Designing a minibinder against a bacterial DUF1795 domain-containing protein

Here is the target: MTHEQHMILLKQHGQTAMGFDQDKAQHHFTLTANGGIIQVTALNPADQMTRDAIQQHLQQIAVAFGRGDFDKPLVTHGEVPPGVSAMQRHKDEITYTYEPLDRGGLVLIATSNADALQAIHDFLQYQIREHATGESPTVQK

And here is the 73-residue starting binder: MSEKEKAKLLEEIEVDKNVDGKNIRLYIRAEARKIGKVGKKDLYLYKIEIDLDISDGDFYSRITIYGQALKDQ

Co-folded model of the target and the binder:
């Protein structure tokens, strides 16, 4: 599969799983010392439909990930992302908190468990590669 | 009641310089908000805004950076 073909499939699967056109949104993934941050925002400040869909999606994944449900990443990527198995095993030790933004939202991922932390970092590094977002895959200091 | 708190200003920095006849203003604002707990530690959301303004708005750009930390009480 070429990179272009992979990005087309990611977009199609992402539209189905997330409920918005990823060409109208920007993803940003941050690895932190205690977990990480998923940020999604609408590119156009006036695009309320995309903003609302982003917010609904992020609220849903915060609840779903908290119960060990990673079906949306599977649909989006066509595979189980790295780290998901360990995040599922440690679900009671990981906190997912949704925070709204004016143009989208955040999901803050936090844990005090070292194995869960590594799994969260593996998951976010995978997301950076798969979404081709360009940010650093290193832990924010 | 919610454990979420109003954001607290941590730091505000402004640099104002004239370079080659242009005013350059750099404004950095950092704030934090407690948004919950993980175990016995408080979870904080950090927001850092960096504004660059050249010649009173001839060029304006803003970068927003989010971070998080767990803090002992």
């Amino acid at each position: 599969m070429t990179h272009e073909q992979h990005m087309i499939l990611l977009k199609q699967h992402g539209q189905t799983a997330m409920g918005f056109d990823q060409d109208k949104a920007q993803h940003h993934f941050t690895l932190t010392a205690n977990g990480g941050i998923i940020q999604v925002t609408a590119l156009n400040p006036a695009d309320q439909m995309t903003r609302d869909a982003i917010q609904q999606h992020l609220q849903q994944i915060a609840v779903a990930f908290g119960r060990g449900d990673f079906d949306k990443p599977l649909v989006t990527h066509g595979e189980v992302p790295p780290g998901v198995s360990a995040m599922q095993r440690h679900k009671d030790e990981i906190t997912y908190t949704y925070e709204p933004l004016d143009r989208g939202g955040l999901v803050l991922i936090a844990t005090s468990n070292a194995d869960a932390l590594q799994a969260i970092h593996d998951f976010l590094q995978y997301q950076i590669r798969e979404h081709a977002t360009g940010e650093s895959p290193t832990v924010q200091k | 009641m919610s454990e979420k708190e109003k954001a607290k200003l941590l730091e505000e920095i402004e640099v104002d310089k004239n370079v080659d006849g242009k005013n350059i203003r750099l404004y950095i604002r950092a704030e934090a908000r407690k948004i919950g707990k993980v175990g016995k530690k408080d979870l904080y959301l950090y927001k850092i805004e960096i504004d660059l303004d050249i010649s009173d708005g001839d060029f304006y750009s803003r970068i927003t950076i989010y971070g998080q930390a767990l803090k002992d009480q």

The site is a patch of target strands and their neighboring loops. The binder's K4 and R33 form salt bridges with target E99. Its second and third strands set I35, V38 and L45 against a surface that includes target T95, L106 and L108, and its fourth strand presents Y66, Q68 and L70. Every structure and outcome we discuss is computed, and nothing has been measured. Each mutant is made from the best design so far, the incumbent, and is compared with it.

Mutant 1. We begin with K4->E/Q68->Y/A69->L/L70->H. Binder K4 pairs with target E99, A69 grazes target N34, and L70 rests on it. Q68 hydrogen-bonds to target T32 and the backbone of G36 and I109, while lying against T32, N34, I37 and L108. The set is predicted to be very damaging. No reliable complex emerges, perhaps because it reverses a charge and replaces a well-connected amide at once.

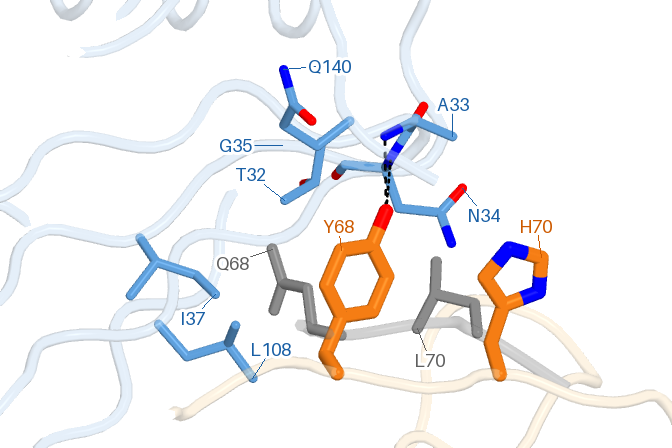
Q68->Y and L70->H near target T32, N34, I37 and L108, with old side chains gray, new ones orange and target residues blue. The close-ups each come from a single predicted structure, whose polar contacts are dashed; the discussion ignores those that don't recur across predictions.

Mutant 2. Next comes I35->Y/L43->Y/Q68->N. Binder I35 leans on target E99 and L108, L43 only brushes target N34, T97 and A110, and Q68 has its hydrogen bonds. Predicted affinity falls sharply, and the binder's placement becomes uncertain. Asparagine keeps the amide but may be too short to reach the same partners, and the tyrosines may crowd the interface.

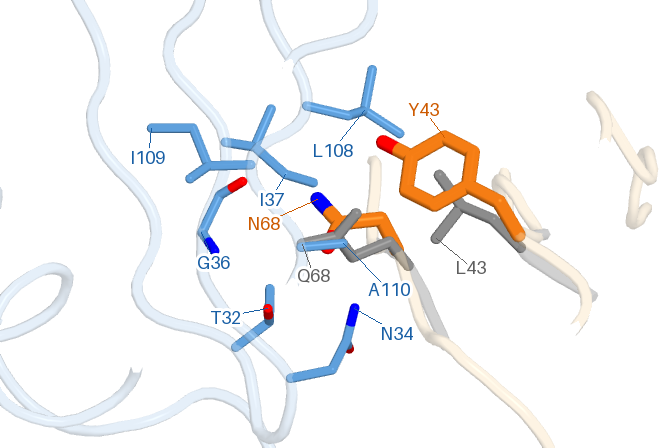
Q68->N and L43->Y, overlaid on the incumbent's pose, near target T32, N34, L108 and A110.

Mutant 3. K4->E/L70->V changes the binder lysine that pairs with target E99 and the leucine lying on target N34. This is expected to hurt, a plain loss. V70 still meets N34, but E4 has no lasting contact. Binder V38 gains target A110, while Q68 stops packing against N34. The lost salt bridge is a likely cause, since glutamate cannot pair with glutamate, though the smaller valine may contribute.

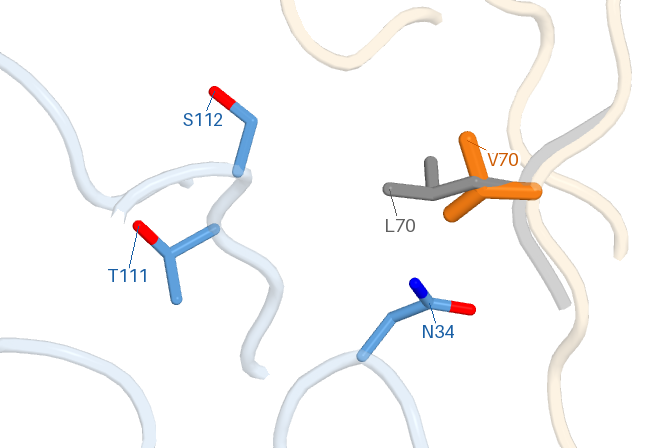
L70->V beside target N34, T111 and S112.

Mutant 4. In L45->A/A69->S, the binder's leucine starts out against target L106 and L108, and its alanine at the fringe of target N34. The pair is predicted to be severely harmful, with no dependable binding pose. Alanine would leave the two target leucines less covered, which seems the likelier explanation.

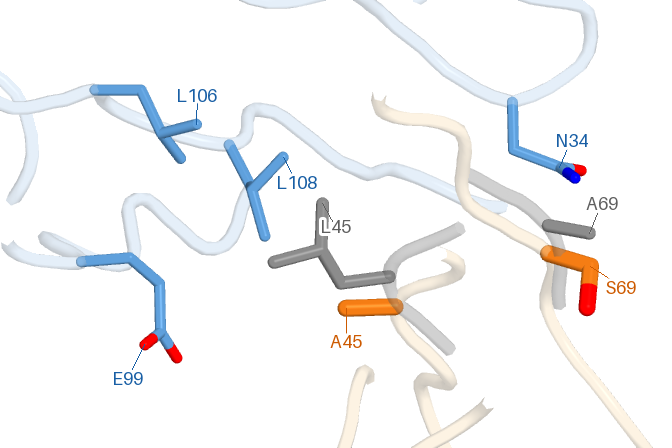
L45->A and A69->S with target N34, E99, L106 and L108.

Mutant 5. Now take L43->E/Q68->F. Binder L43 lightly touches target N34, T97 and A110, and Q68 bonds to target T32 and nearby backbone. Predicted affinity drops steeply, and no convincing complex forms. Phenylalanine cannot make glutamine's hydrogen bonds, and a charge at 43 may be costly to bury.

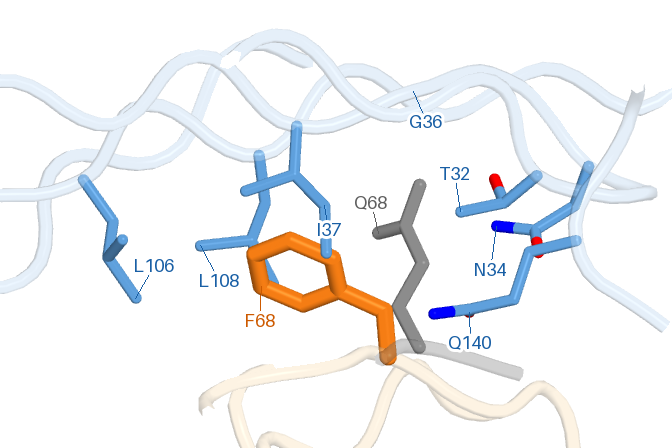
Q68->F, overlaid on the incumbent's pose, among target T32, N34, I37 and L108.

Mutant 6. D53->E/G67->N alters a binder aspartate with no regular target contact and a glycine that skims target I37 and Q140. The combination is predicted to be helpful, and it becomes the incumbent. E53 still makes no steady contact, while N67 hydrogen-bonds to the backbone of target K141. That bond may explain the gain, as might a steadier strand without its flexible glycine, but neither substitution is tested alone.

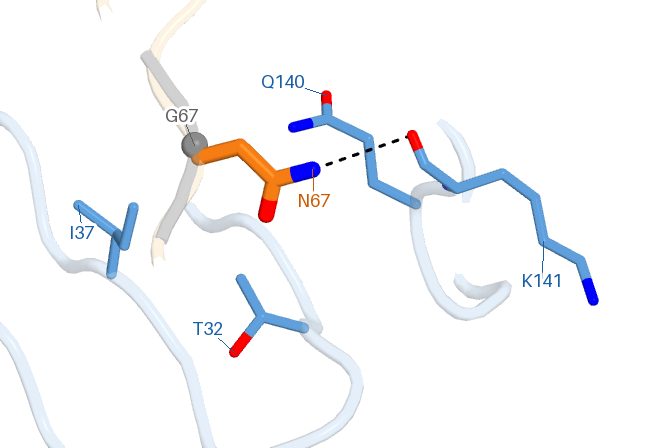
G67->N near target I37, Q140 and K141.

Mutant 7. With A32->G/Q68->Y, we change a binder alanine that makes no steady contact, along with the glutamine bonded to target T32, G36 and I109. This is expected to hurt badly. The binder finds no trustworthy pose. A rigid ring may not fit where the amide sits, and glycine could also loosen the binder's second strand.

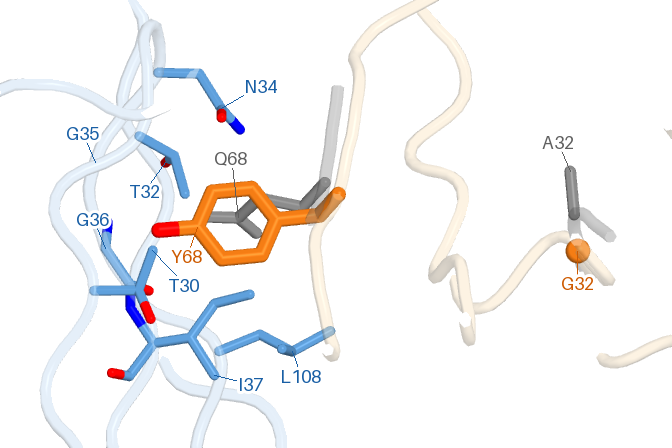
Q68->Y and A32->G, overlaid on the incumbent's pose, with target T32, N34, I37 and L108.

Mutant 8. L45->V/N67->Y/Q68->D involves the binder's contact with target L106 and L108, its bond to the K141 backbone, and its network around target T32. The result is a large fall in predicted affinity, without a credible complex. Valine and aspartate are both shorter than what they replace and may miss their partners, but we cannot apportion the loss.

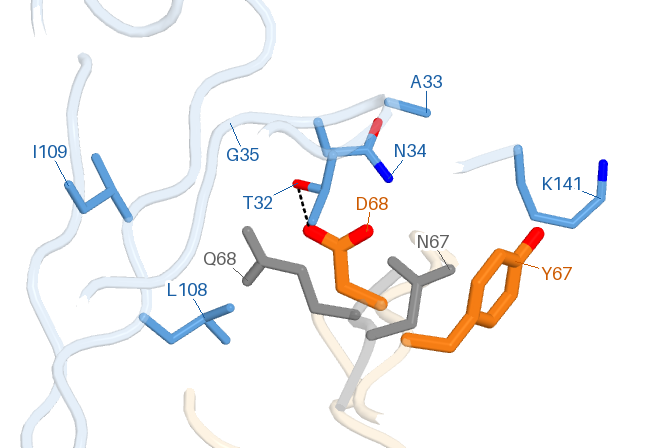
Q68->D and N67->Y near target T32, N34, L108 and K141.

Mutant 9. Consider K41->M/Q68->L/A69->K. Binder K41 has no stable target contact, Q68 bonds to target T32 and the G36 and I109 backbone, and A69 grazes target N34. The set is predicted to be tolerated, with essentially no change, so the incumbent stays. L68 gives up the hydrogen bonds but packs against target T32, I37 and L108, while M41 and K69 touch little or nothing. Binder V38 gains target A110 and T111, and N67 bonds to Q140, whereas I35 loses E99 and L45 loses L106. Nonpolar packing and these shifts apparently make up for the missing bonds.

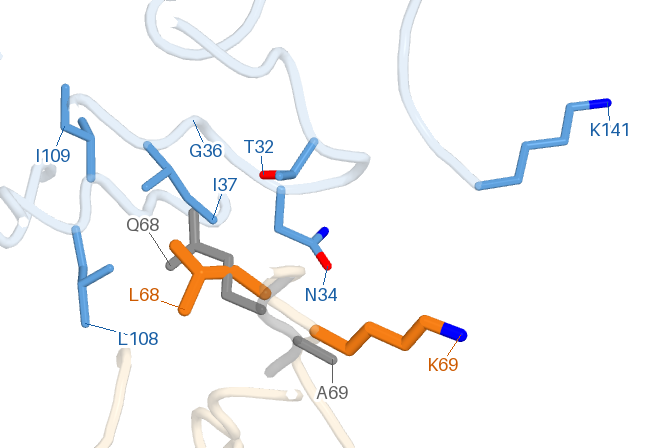
Q68->L and A69->K with target T32, I37, L108 and K141.

Mutant 10. Here we have D16->N/V38->H/Q68->E. Binder D16 does not engage the target, V38 rests on target T95, and Q68 has its usual partners around T32. Predicted affinity rises, and all three substitutions carry forward. H38 packs against target E93, I94, T95 and T111, and hydrogen-bonds to T95 and the S112 backbone. E68 bonds to target T32 and N34, including the N34 backbone, but leaves G36 and I109. N16 remains out of contact. Binder I35 gains target T97, L43 gains L108, and L45 trades L108 for E99. Histidine plausibly suits this threonine-rich edge, offering both a flat ring and polar nitrogens, though its share is not isolated.

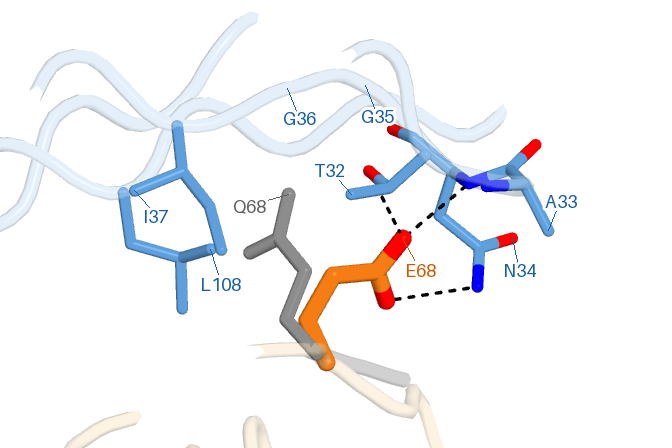
Q68->E among target T32, N34, G36 and I37.

Mutant 11. L43->W/L70->M replaces binder leucines that lie on target L108 and A110, and on target N34, respectively. The pair is predicted to be highly damaging. Yet W43 spreads over target T95, T97, L108, I109 and A110, and M70 adds A110 to its N34 contact. Meanwhile binder I35 loses target T97, H38 loses I94, and L45 loses E99. The bulky ring may be pushing its neighbors out of place, so a wider footprint need not mean a better fit.

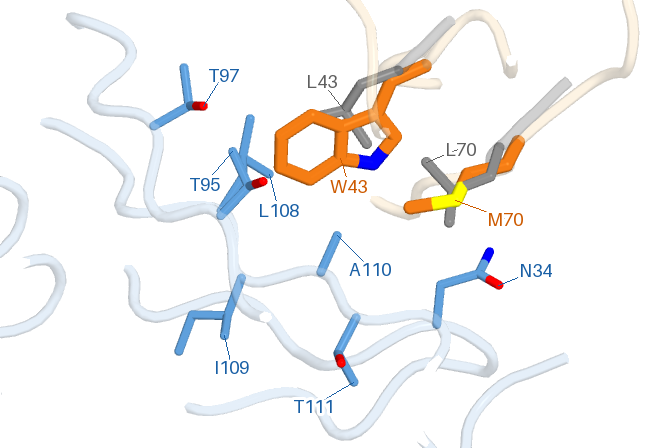
L43->W and L70->M with target N34, T95, T97, L108 and A110.

Mutant 12. We turn to H38->Y/I65->Y/Y66->L/L70->Y. Binder H38 bonds to target T95 and S112, I65 skims Q140, and L70 lies on N34. Y66 packs against target Q39, L101 and L106, and bonds to Q140 through its own backbone. Together these are expected to hurt greatly, and the pose is unresolved. Losing the histidine's bonds or the ring at 66 could be responsible, as could the added bulk.

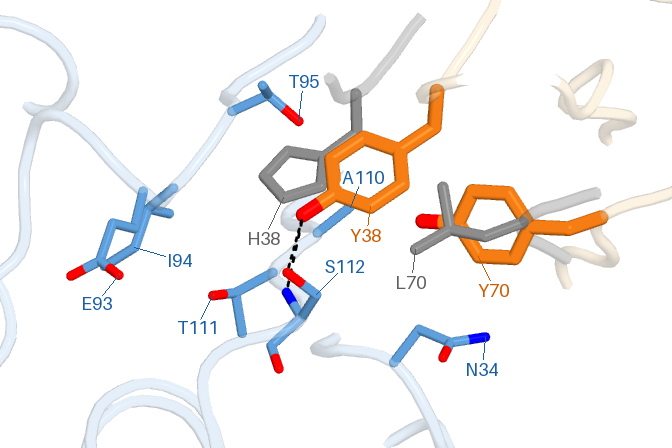
H38->Y and L70->Y near target N34, E93, T95 and S112.

Mutant 13. A32->E/I35->V/I63->S/E68->Q includes two binder positions, 32 and 63, without steady target contacts. I35 lies on target T97, E99 and L108, and E68 bonds to target T32 and N34. This set is predicted to be advantageous and takes over as incumbent. Q68 keeps bonds to T32 and N34 and regains the G36 and I109 backbone, probably because an amide can donate hydrogen bonds where a carboxylate only accepts. V35 touches just E99, and E32 and S63 stay out of contact. Binder L45 returns from target E99 to L108, and L43 loses A110. The restored glutamine is a plausible contributor, but shares the result with the other substitutions.

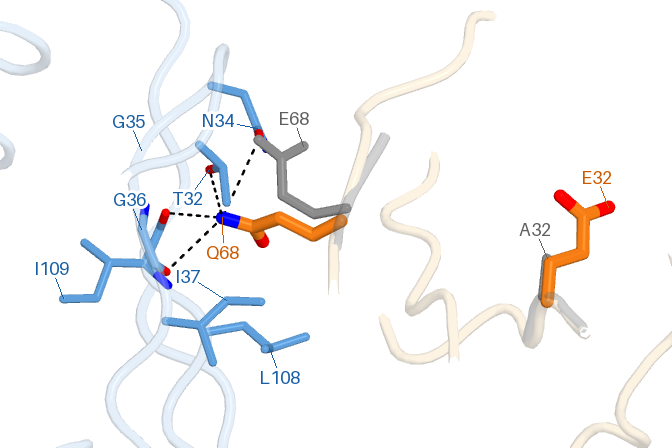
E68->Q and A32->E with target T32, N34, G36 and I109.

Mutant 14. In V35->A/Q68->N/A69->G, binder V35 starts on target E99, Q68 is bonded to target T32, N34, G36 and I109, and A69 brushes N34. Predicted affinity falls a long way, leaving no well-defined complex. Every side chain shrinks, so lost reach is a reasonable guess, and glycine may also weaken the strand.

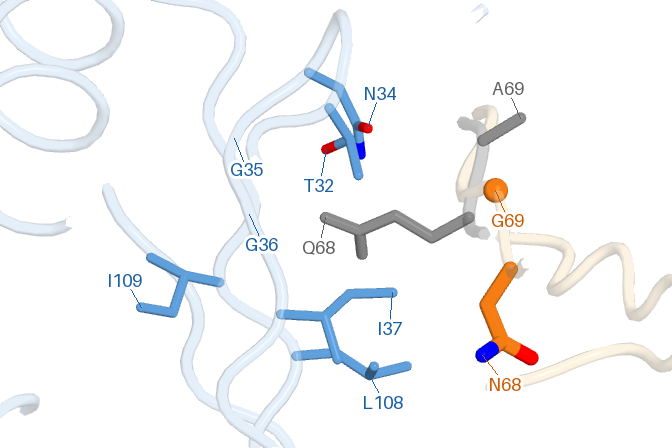
Q68->N and A69->G, overlaid on the incumbent's pose, near target T32, N34, G36 and I109.

Mutant 15. L45->V/N67->V/Q68->Y/A69->V changes the binder leucine on target L106 and L108, the asparagine bonded to K141, the glutamine bonded to T32 and N34, and the alanine beside N34. The model predicts this to be very harmful and cannot place the binder with confidence. Valine generally suits strands, but that presumably cannot offset reduced packing at 45 and the loss of both amides.

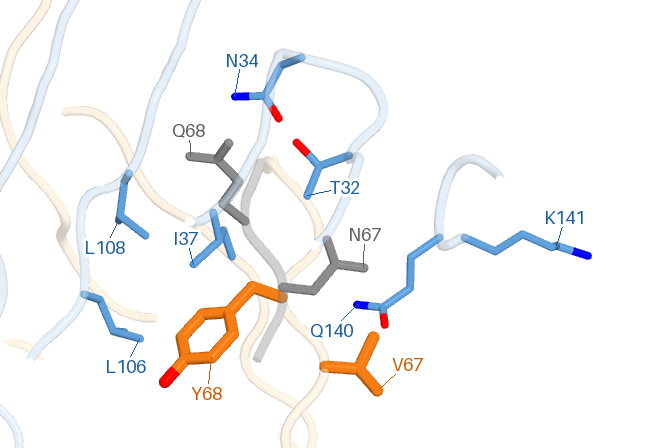
Q68->Y and N67->V, overlaid on the incumbent's pose, with target T32, N34, Q140 and K141.

Mutant 16. Q68->I/A69->Y/L70->T rewrites three consecutive binder residues that all touch target N34, with Q68 also bonding to T32, G36 and I109. A large predicted loss of affinity follows, with no reliable pose. Since leucine at 68 is tolerated in mutant 9, missing hydrogen bonds seem an incomplete explanation. Isoleucine's branching near the backbone may fit poorly, or the neighboring substitutions may be responsible.

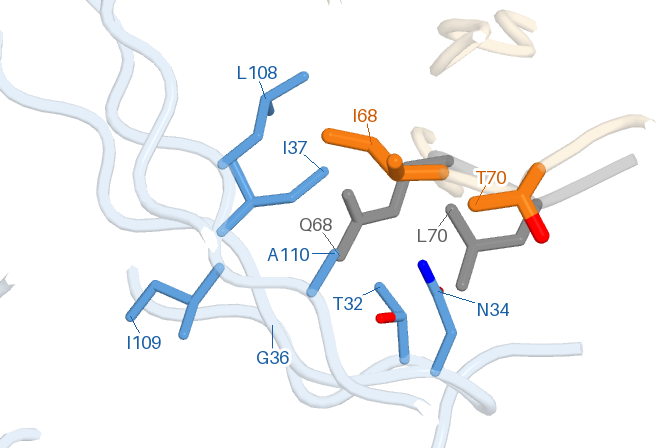
Q68->I and L70->T, overlaid on the incumbent's pose, near target T32, N34, I37 and L108.

Mutant 17. Now Y66->P/N67->D/A69->V. Binder Y66 covers target Q39, L101 and L106 and has a backbone bond to Q140, N67 bonds to K141, and A69 grazes N34. These substitutions are predicted to be severely damaging, and the docking becomes uncertain. Proline is the natural suspect, because it removes the aromatic ring, lacks a backbone NH and tends to disrupt strands.

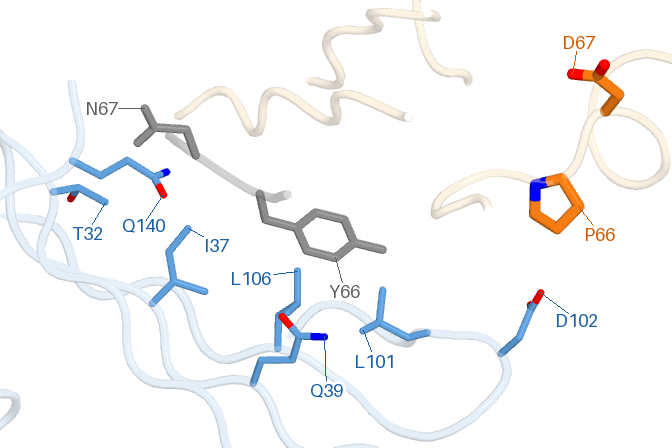
Y66->P and N67->D, overlaid on the incumbent's pose, with target Q39, L101, L106 and Q140.

Mutant 18. For R33->K/L43->F/A69->S, binder R33 begins paired with target E99, L43 against L108, and A69 at the edge of N34. The change is expected to hurt considerably. K33 keeps the salt bridge, S69 still grazes N34, and F43 covers target T95, L108 and A110. Binder V35 gains target L108, and L70 gains A110 and a backbone bond to N34, but Q68 loses both its bond and its packing with N34. As with tryptophan, a ring at 43 may shift its neighbors, though the contacts do not fully explain so large a loss.

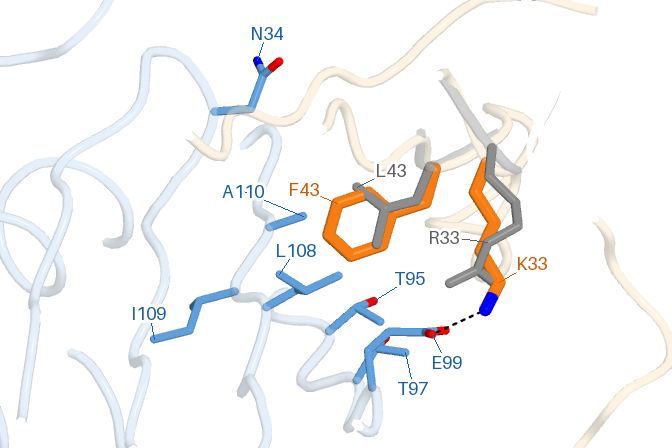
L43->F and R33->K near target T95, E99, L108 and A110.

Mutant 19. L45->V/Q68->D shortens the binder leucine on target L106 and L108 and the glutamine bonded around target T32 and N34. Predicted affinity plunges, with no persuasive complex. Glutamate at 68 appears in an improved design, so negative charge alone is an unlikely cause. Insufficient length at either position fits the evidence better.

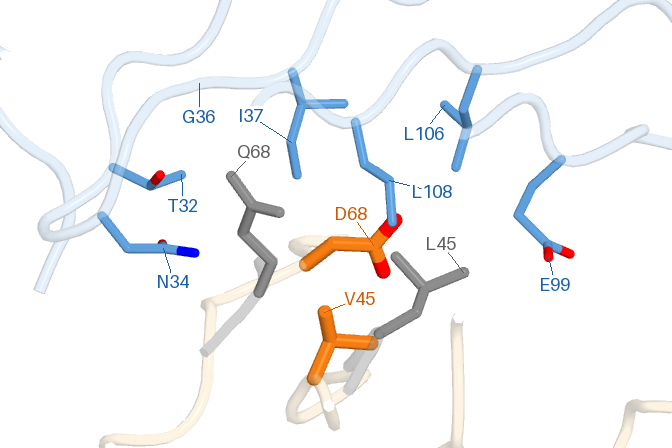
Q68->D and L45->V, overlaid on the incumbent's pose, with target T32, N34, L106 and L108.

The best design overall is mutant 13. It carries D16->N/A32->E/I35->V/V38->H/D53->E/I63->S/G67->N, with glutamine back at 68. It is predicted to bind far better than the start, with a confidently modelled interface.

Its sequence is: MSEKEKAKLLEEIEVNKNVDGKNIRLYIRAEERKVGKHGKKDLYLYKIEIDLEISDGDFYSRSTIYNQALKDQ

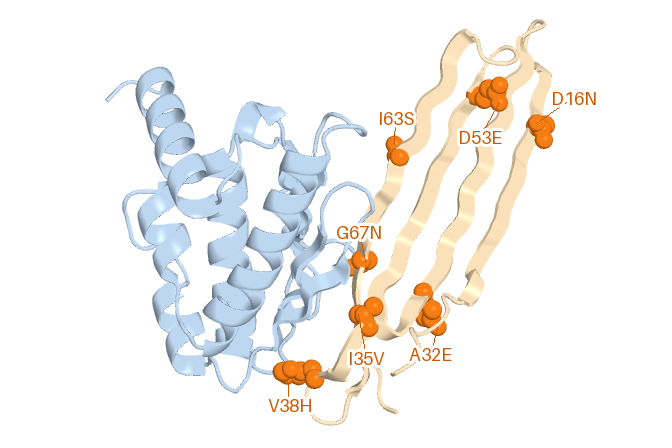
The final complex, with the target pale blue, the binder pale orange and side chains that differ from the start as orange spheres.

So what does this target want? The predictions favor glutamine at binder position 68, reaching target T32 and N34 and the backbone of G36 and I109. Glutamate and leucine are workable in the combinations tried. They favor leucines at binder 43 and 45 over target L108 and L106, and tyrosine at 66 against target Q39, L101 and L106. Around that core, they favor binder H38 by target T95 and S112, N67 by K141, L70 on N34, and valine or isoleucine at 35. Positive charge belongs near target E99, supplied by binder R33, with K4 best left alone.

The predictions disfavor mutants with aromatic rings at binder 43 or 68, smaller residues at 45, asparagine, aspartate or isoleucine at 68, proline at 66, or glutamate at 4. Because substitutions always come in groups here, these preferences are inferences. The recurring theme is side chains long enough to reach their partners and slim enough to leave their neighbors in place.